The target is a TMhelix containing protein from an unclassified member of the Caudoviricetes, the tailed phages; the sequence shown may be a single domain of it. The site is largely helical and mixes hydrophobic side chains with charged and polar ones.

Target sequence: MRTLVFITLLLNLTFQPHVVASTLTEDCKVRAETAKVLKMAYDKGLPKSQFLLVYQGSDEWNRSVRDIIHAIYRGDTDNVTASQLYDAVYSICLN

The binder is a 118-residue nanobody (VHH), which starts as: QVQLVESGGGLVQAGGSLRLSCAASGSIFSLFYVGWYRQAPGKERELVAAIIIRDGKAYYADSVKGRFTISRDNAKNTVYLQMNSLKPEDTAVYYCAALNRNDLEYYWGQGTQVTVSS

The predicted pose of the binder on its target:
Amino acid sequence: MRTLVFITLLLNLTFQPHVVASTLTEDCKVRAETAKVLKMAYDKGLPKSQFLLVYQGSDEWNRSVRDIIHAIYRGDTDNVTASQLYDAVYSICLN
Amino acid sequence: QVQLVESGGGLVQAGGSLRLSCAASGSIFSLFYVGWYRQAPGKERELVAAIIIRDGKAYYADSVKGRFTISRDNAKNTVYLQMNSLKPEDTAVYYCAALNRNDLEYYWGQGTQVTVSS
């Protein structure tokens, strides 16, 4: 009897829609996309206060995003495009 | 360009529950995040909860943490705010707002009144 195969198939049936096989890749895309949107907003002249409201939490993710907001708005990324910032953040996150 | 329509507000007794809905006219995936804001008379508008559309990560203000839950239904292009254990100080007009990721403009709903009686 192939009970292990049956259990594996059932787990795959229930987990495939929620599979996290690319969890690191997806997390790094979220980080890179977040940085890109913040950079585009800065380049367009949106005030940083609009983003600080969303990222006010005390957890490490919120703190890391606030660090990115402050770095962008003090001009640290003035030498790069939003697309270049995406690529840099994505690459750093994966490695 | 997106239109946001809130619904689900009303009058409820303290300790009760309400669920607010924010329906987007277009695909929710054009939005970077959706936030619920509230404004009581004579007070500044404050962010209550927000959700990042792509991954479902959520933020909550300390005053509502553990009582309110933000969620999304991508098929319906709708964001929800489940409000439990309501208190009189939760009385406000509640607004949903979203940042469109493509044009970087904020879009605001018209607001829905929530009144919590003692």

Numbering is sequential along each chain and follows no antibody scheme. Nothing here is measured: every structure and outcome comes from a structure prediction model.

Round 1 makes the edit L104V in CDR3, where the leucine rests against target M40, A41 and K44. How is this variant predicted to fare against the starting design?

Result: It fares far better and becomes the best design so far. Valine keeps M40 and A41 but leaves K44, while binder R54 gains packing on target V30. A compact side chain probably fits this helix surface more easily, though the contacts hardly explain so large a gain.

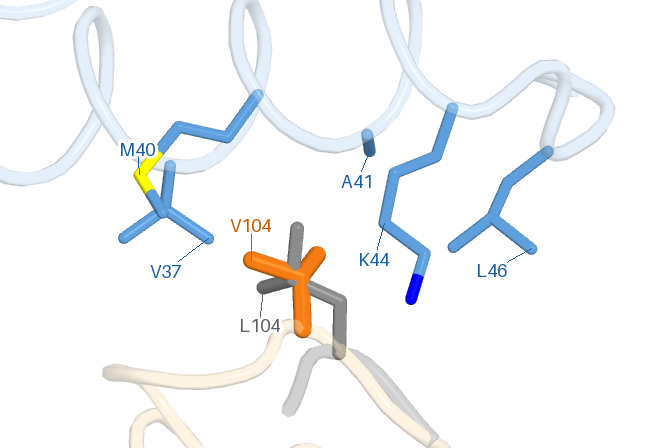
L104V beside target M40, A41 and K44, with the old side chain gray, the new one orange and target residues blue. Only one of the repeated predictions is pictured each time, with dashes for its possible hydrogen bonds; the discussion ignores those that don't recur across predictions.

Round 2 tries L99V/Y106L in CDR3, where L99 contacts target F51 and Y106 contacts target L46. Can this pair be regarded as beneficial for predicted binding?

Result: No, it is detrimental and is dropped. V99 only grazes target V37, and L106 shifts to target Q50 and V54. Binder V104 picks up target V37, but binder Y37 loses its hydrogen bond to target Q50, and binder R54 its salt bridge to target E33. Either edit could be responsible.

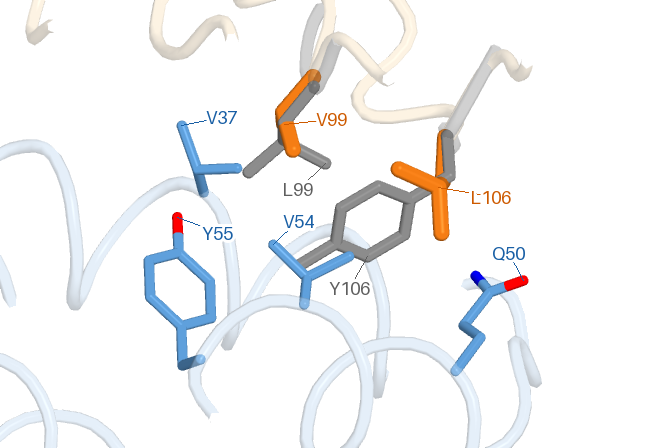
L99V/Y106L near target V37, Q50 and V54, with the old binder laid onto the new pose.

Round 3 tries R101H in CDR3, where the arginine packs against target E33 and forms a salt bridge with it. Is the variant predicted to improve on the best design so far?

Result: No, it is a large step backward. Histidine just brushes target V37, and new contacts elsewhere, including a salt bridge from binder K57 to target D59, do not compensate. Being shorter and mostly uncharged, histidine is probably a poor partner for the glutamate.

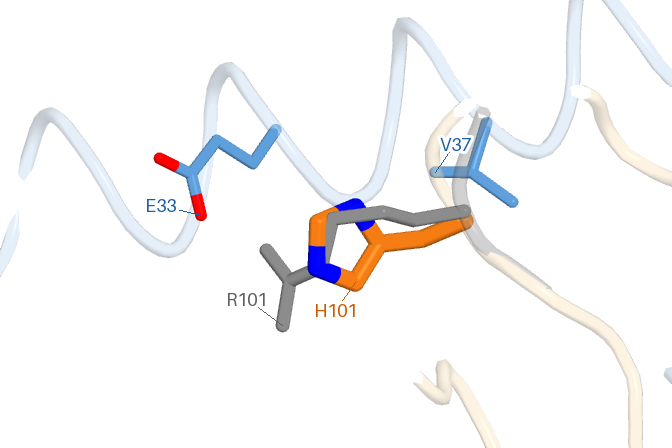
R101H with target E33 and V37.

Round 4 tries Y59W in CDR2, where the tyrosine lightly touches target V54. Is predicted binding diminished or enhanced?

Result: It is greatly diminished. Tryptophan settles against target L53 and Q56, so lack of contact is not the obvious problem. The larger ring may suit the space less well, but the contacts leave the cause open.

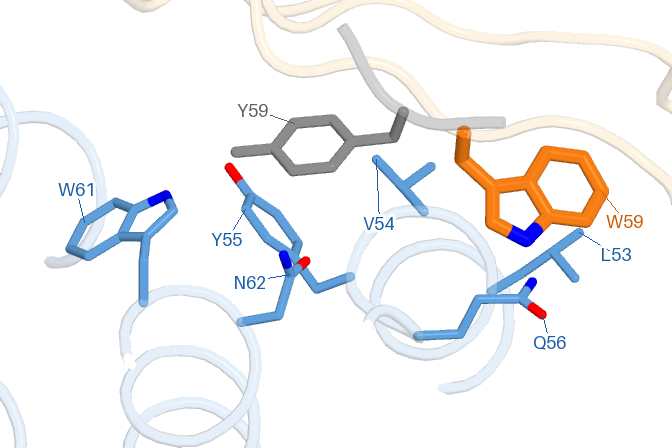
Y59W with target L53, V54 and Q56.

Round 5 tries L99V alone, at the CDR3 leucine that lies against target F51. What is the net effect on predicted binding?

Result: A large net loss. Valine holds no steady contact with the target, probably because it is too short to reach F51. The pair in round 2 loses less, which hints that Y106L softens the damage, although that edit is never tried alone.

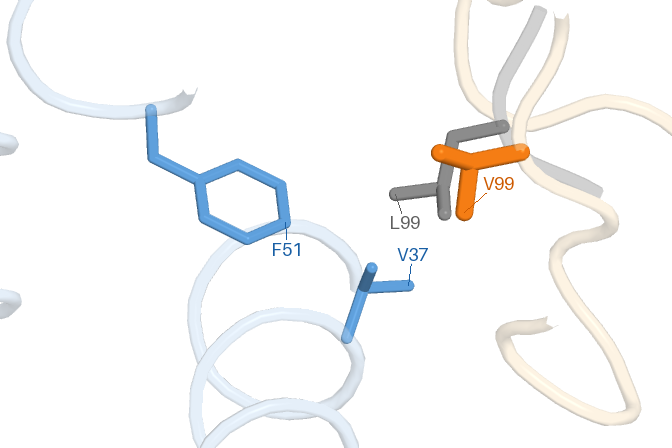
L99V with target V37 and F51.

Round 6 tries F32S in CDR1, where the phenylalanine lies on target T34 and V37. How is the variant predicted to fare against the best design so far?

Result: It fares far worse. The model cannot place the binder with confidence, so no new contacts can be described. Removing the ring likely takes away a hydrophobic anchor on this helix.

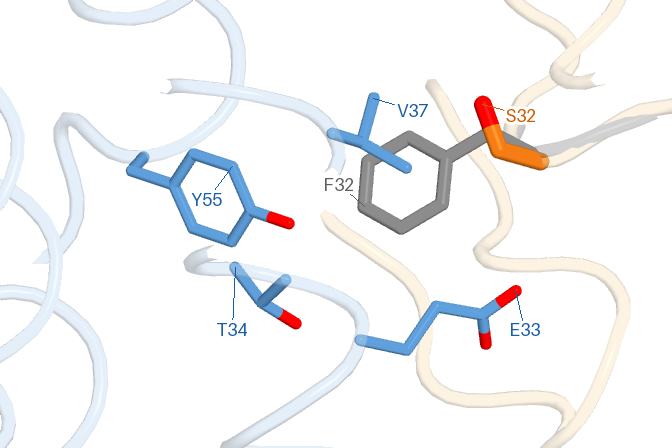
F32S near target T34 and V37, with the variant laid onto the earlier design's pose.

Round 7 tries Y59L, at the CDR2 tyrosine that grazes target V54. Is this edit expected to benefit engagement of the target?

Result: No, it is detrimental. Leucine packs against target V54 and Y55. Binder Y106 takes over from binder Y37 in hydrogen bonding to target Q50, and binder R54 loses its salt bridge to target E26. Since both tryptophan and leucine fall short, tyrosine's particular shape or hydroxyl may matter.

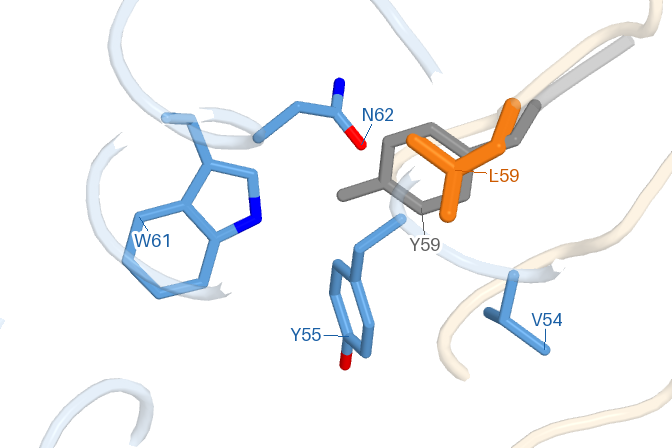
Y59L with target V54 and Y55.

Round 8 tries R101Y, at the CDR3 arginine that packs and pairs with target E33. Is the variant a predicted improvement on the best design so far?

Result: No, it is a large step backward. Tyrosine lies against target V37 instead. Binder E105 gains packing on target K44, while binder Y37 loses its hydrogen bond to target Q50. As with histidine, a ring seems unable to stand in for the charge pair.

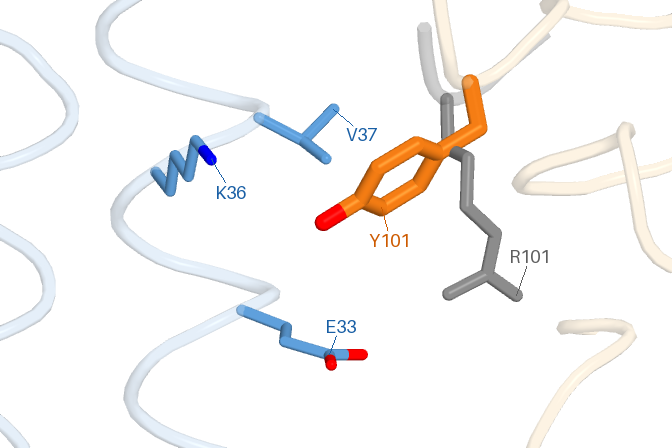
R101Y with target E33, K36 and V37.

Round 9 tries F32Q, at the CDR1 ring covering target T34 and V37. Is predicted binding diminished or enhanced?

Result: It is sharply diminished. Glutamine hydrogen bonds to target T34 and Y55 but gives up the packing, and binder R54 loses its salt bridge to target E26. Polar bonds here apparently do not repay the loss of nonpolar contact.

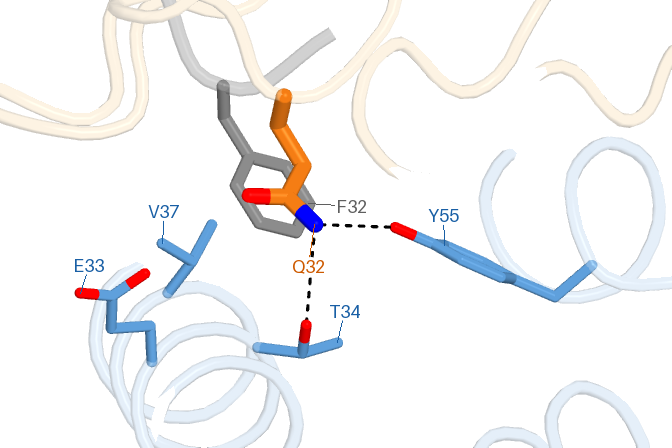
F32Q with target T34, V37 and Y55.

Round 10 tries F32Y, adding a hydroxyl to the ring that sits on target T34 and V37. What is the net effect on predicted binding?

Result: A large net loss. Tyrosine keeps V37 and hydrogen bonds to target Y55, but no longer packs on T34, and binder R54 comes away from target V30. The hydroxyl may be costly to bury or may nudge the ring out of place.

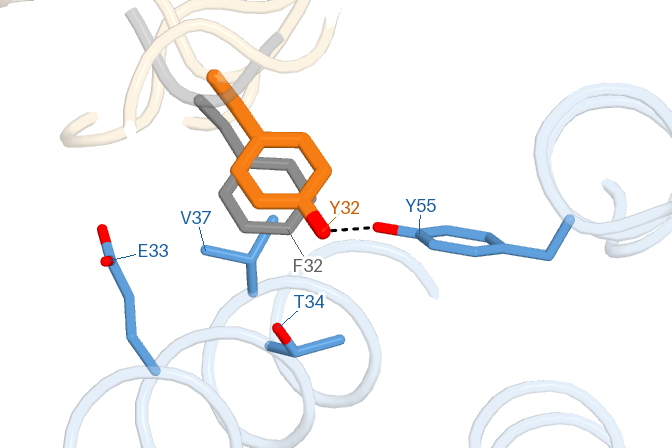
F32Y with target T34, V37 and Y55.

Round 11 tries Y33L/I52V. In CDR1, Y33 contacts target F51 and V54; in CDR2, I52 just reaches target V54 and Y55. How is the variant predicted to fare against the best design so far?

Result: It fares better, and both edits are carried forward alongside L104V. L33 keeps V54, and V52 packs against Y55. Binder D55 gains a hydrogen bond to target W61, while binder R54 loses its salt bridge to target E33. Smaller side chains may let the loops settle more comfortably, but neither edit can be credited separately.

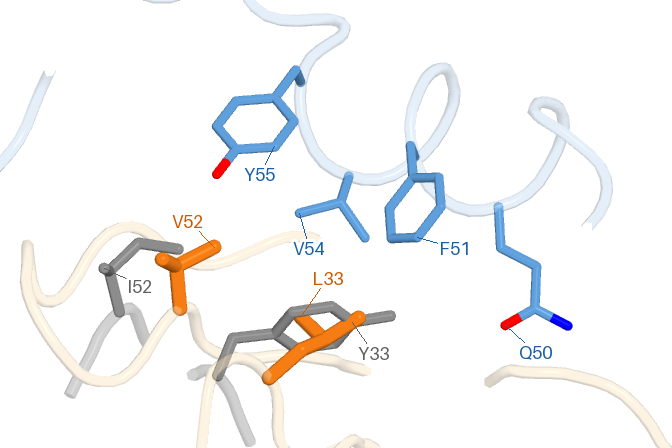
Y33L/I52V with target F51, V54 and Y55.

Round 12 tries F32Y/D55S. Binder F32 rests on target T34 and V37, and binder D55, in CDR2, hydrogen bonds to target W61. Can the pair be regarded as beneficial for predicted binding?

Result: No, it is strongly detrimental. Y32 keeps both contacts and hydrogen bonds to target Y55. S55 trades W61 for packing on target V30, and binder V52 loses target Y55. Round 10 makes F32Y a likely cause, here even with its packing intact; the share of D55S is unknown.

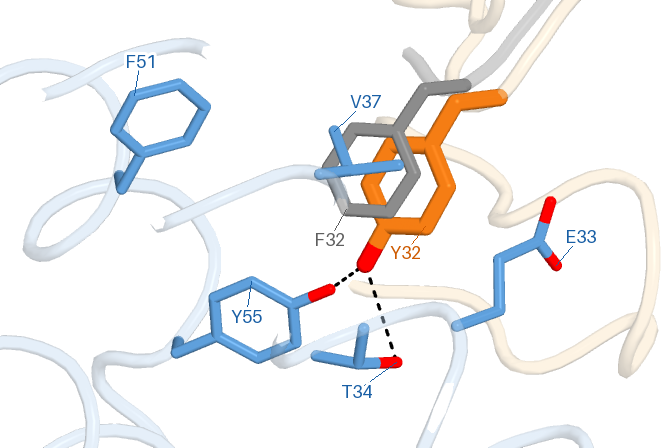
F32Y, one edit of the pair, with target T34, V37 and Y55.

Round 13 tries V52Q in CDR2, where the valine sits against target Y55. Is the variant predicted to improve on the best design so far?

Result: Yes, it is an improvement and is carried forward. Glutamine still packs on Y55 and adds hydrogen bonds to target T34 and Y55. Nearby, binder D55 exchanges target W61 for V30, binder Y59 moves from target L53 and Q56 to Y55, and framework L47 gains target V54. Glutamine bonds to the same pair in round 9, but here it leaves the F32 ring in place, which may explain the difference.

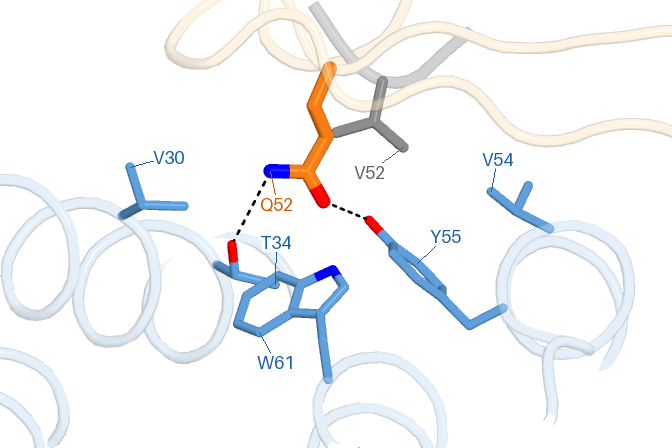
V52Q with target T34, V54 and Y55.

Round 14 tries Q52H, at the CDR2 glutamine that packs on target Y55 and hydrogen bonds to both it and target T34. Is predicted binding diminished or enhanced?

Result: It is diminished. Histidine keeps both interactions with Y55 but loses the bond to T34, while binder F32 gains contact with target E33. The rigid ring probably cannot bridge two partners as the flexible amide does.

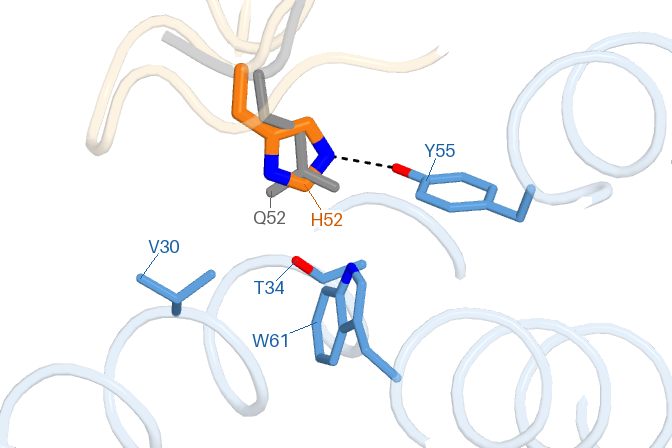
Q52H with target T34 and Y55.

Round 15 tries F32V, at the CDR1 phenylalanine lying on target T34 and V37. What is the net effect on predicted binding?

Result: A large net loss. As with serine, the model finds no reliable placement for the binder. Hydrophobicity alone seems insufficient, and the position probably also needs the ring's reach and flat face.

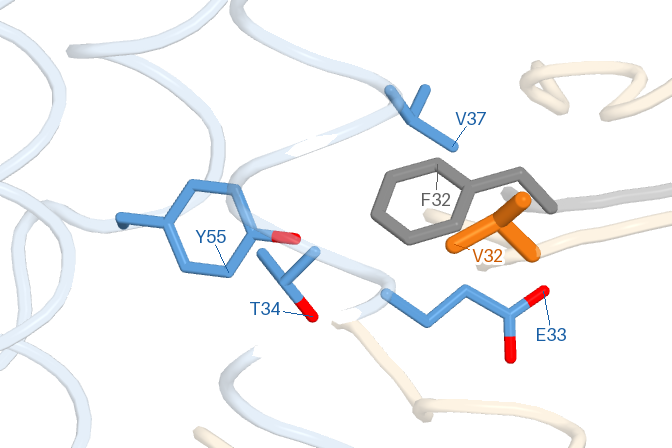
F32V with target T34, V37 and Y55.

Round 16 tries L33V in CDR1, where the leucine contacts target V54. How is the variant predicted to fare against the best design so far?

Result: It fares far worse. Valine scarcely reaches V54, and binder Y106 loses its contact with target L46. Tyrosine and leucine both make this contact, so valine is probably too short.

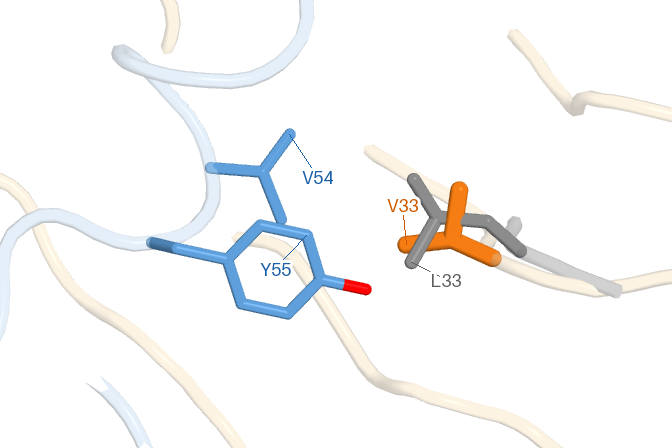
L33V with target V54 and Y55.

The best design overall comes from round 13 and differs from the start by Y33L/I52Q/L104V. It is predicted to bind far better than the starting design, and its interface is modelled with confidence.

Final sequence: QVQLVESGGGLVQAGGSLRLSCAASGSIFSLFLVGWYRQAPGKERELVAAIQIRDGKAYYADSVKGRFTISRDNAKNTVYLQMNSLKPEDTAVYYCAALNRNDVEYYWGQGTQVTVSS

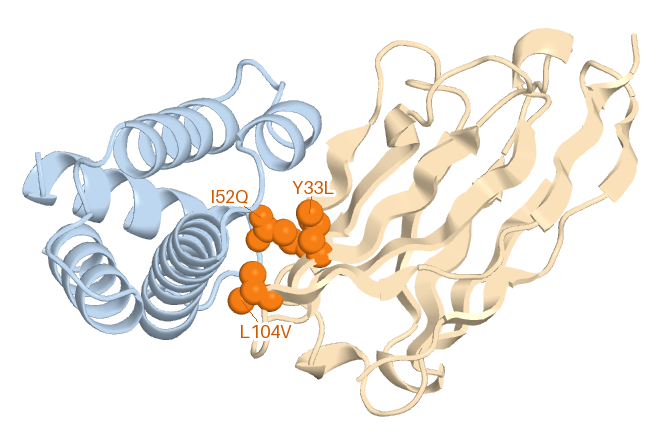
The whole final complex, with the target pale blue, the binder pale orange and the side chains that differ from the start as orange spheres.

Against this target, the predictions favor hydrophobic side chains of well-matched size. That means phenylalanine at binder position 32, over target T34 and V37; leucine at binder positions 33 and 99, reaching target V54 and F51 respectively; and the shorter valine at binder position 104, against target M40 and A41.

Among polar residues, they favor binder Q52 bridging target T34 and Y55, binder R101 paired with target E33, and binder Y59, which finally packs on target V54 and Y55 and hydrogen bonds to W61. The final model also has salt bridges from binder R54 to target E26 and E33, and from binder E105 to target K44, though neither binder residue is varied.

The predictions argue against smaller or more polar residues at binder position 32, even tyrosine; valine at 33 or 99; histidine at 52; tryptophan or leucine at 59; and histidine or tyrosine at 101. A new hydrogen bond is not enough by itself: it appears most useful here when it adds to packing that stays in place.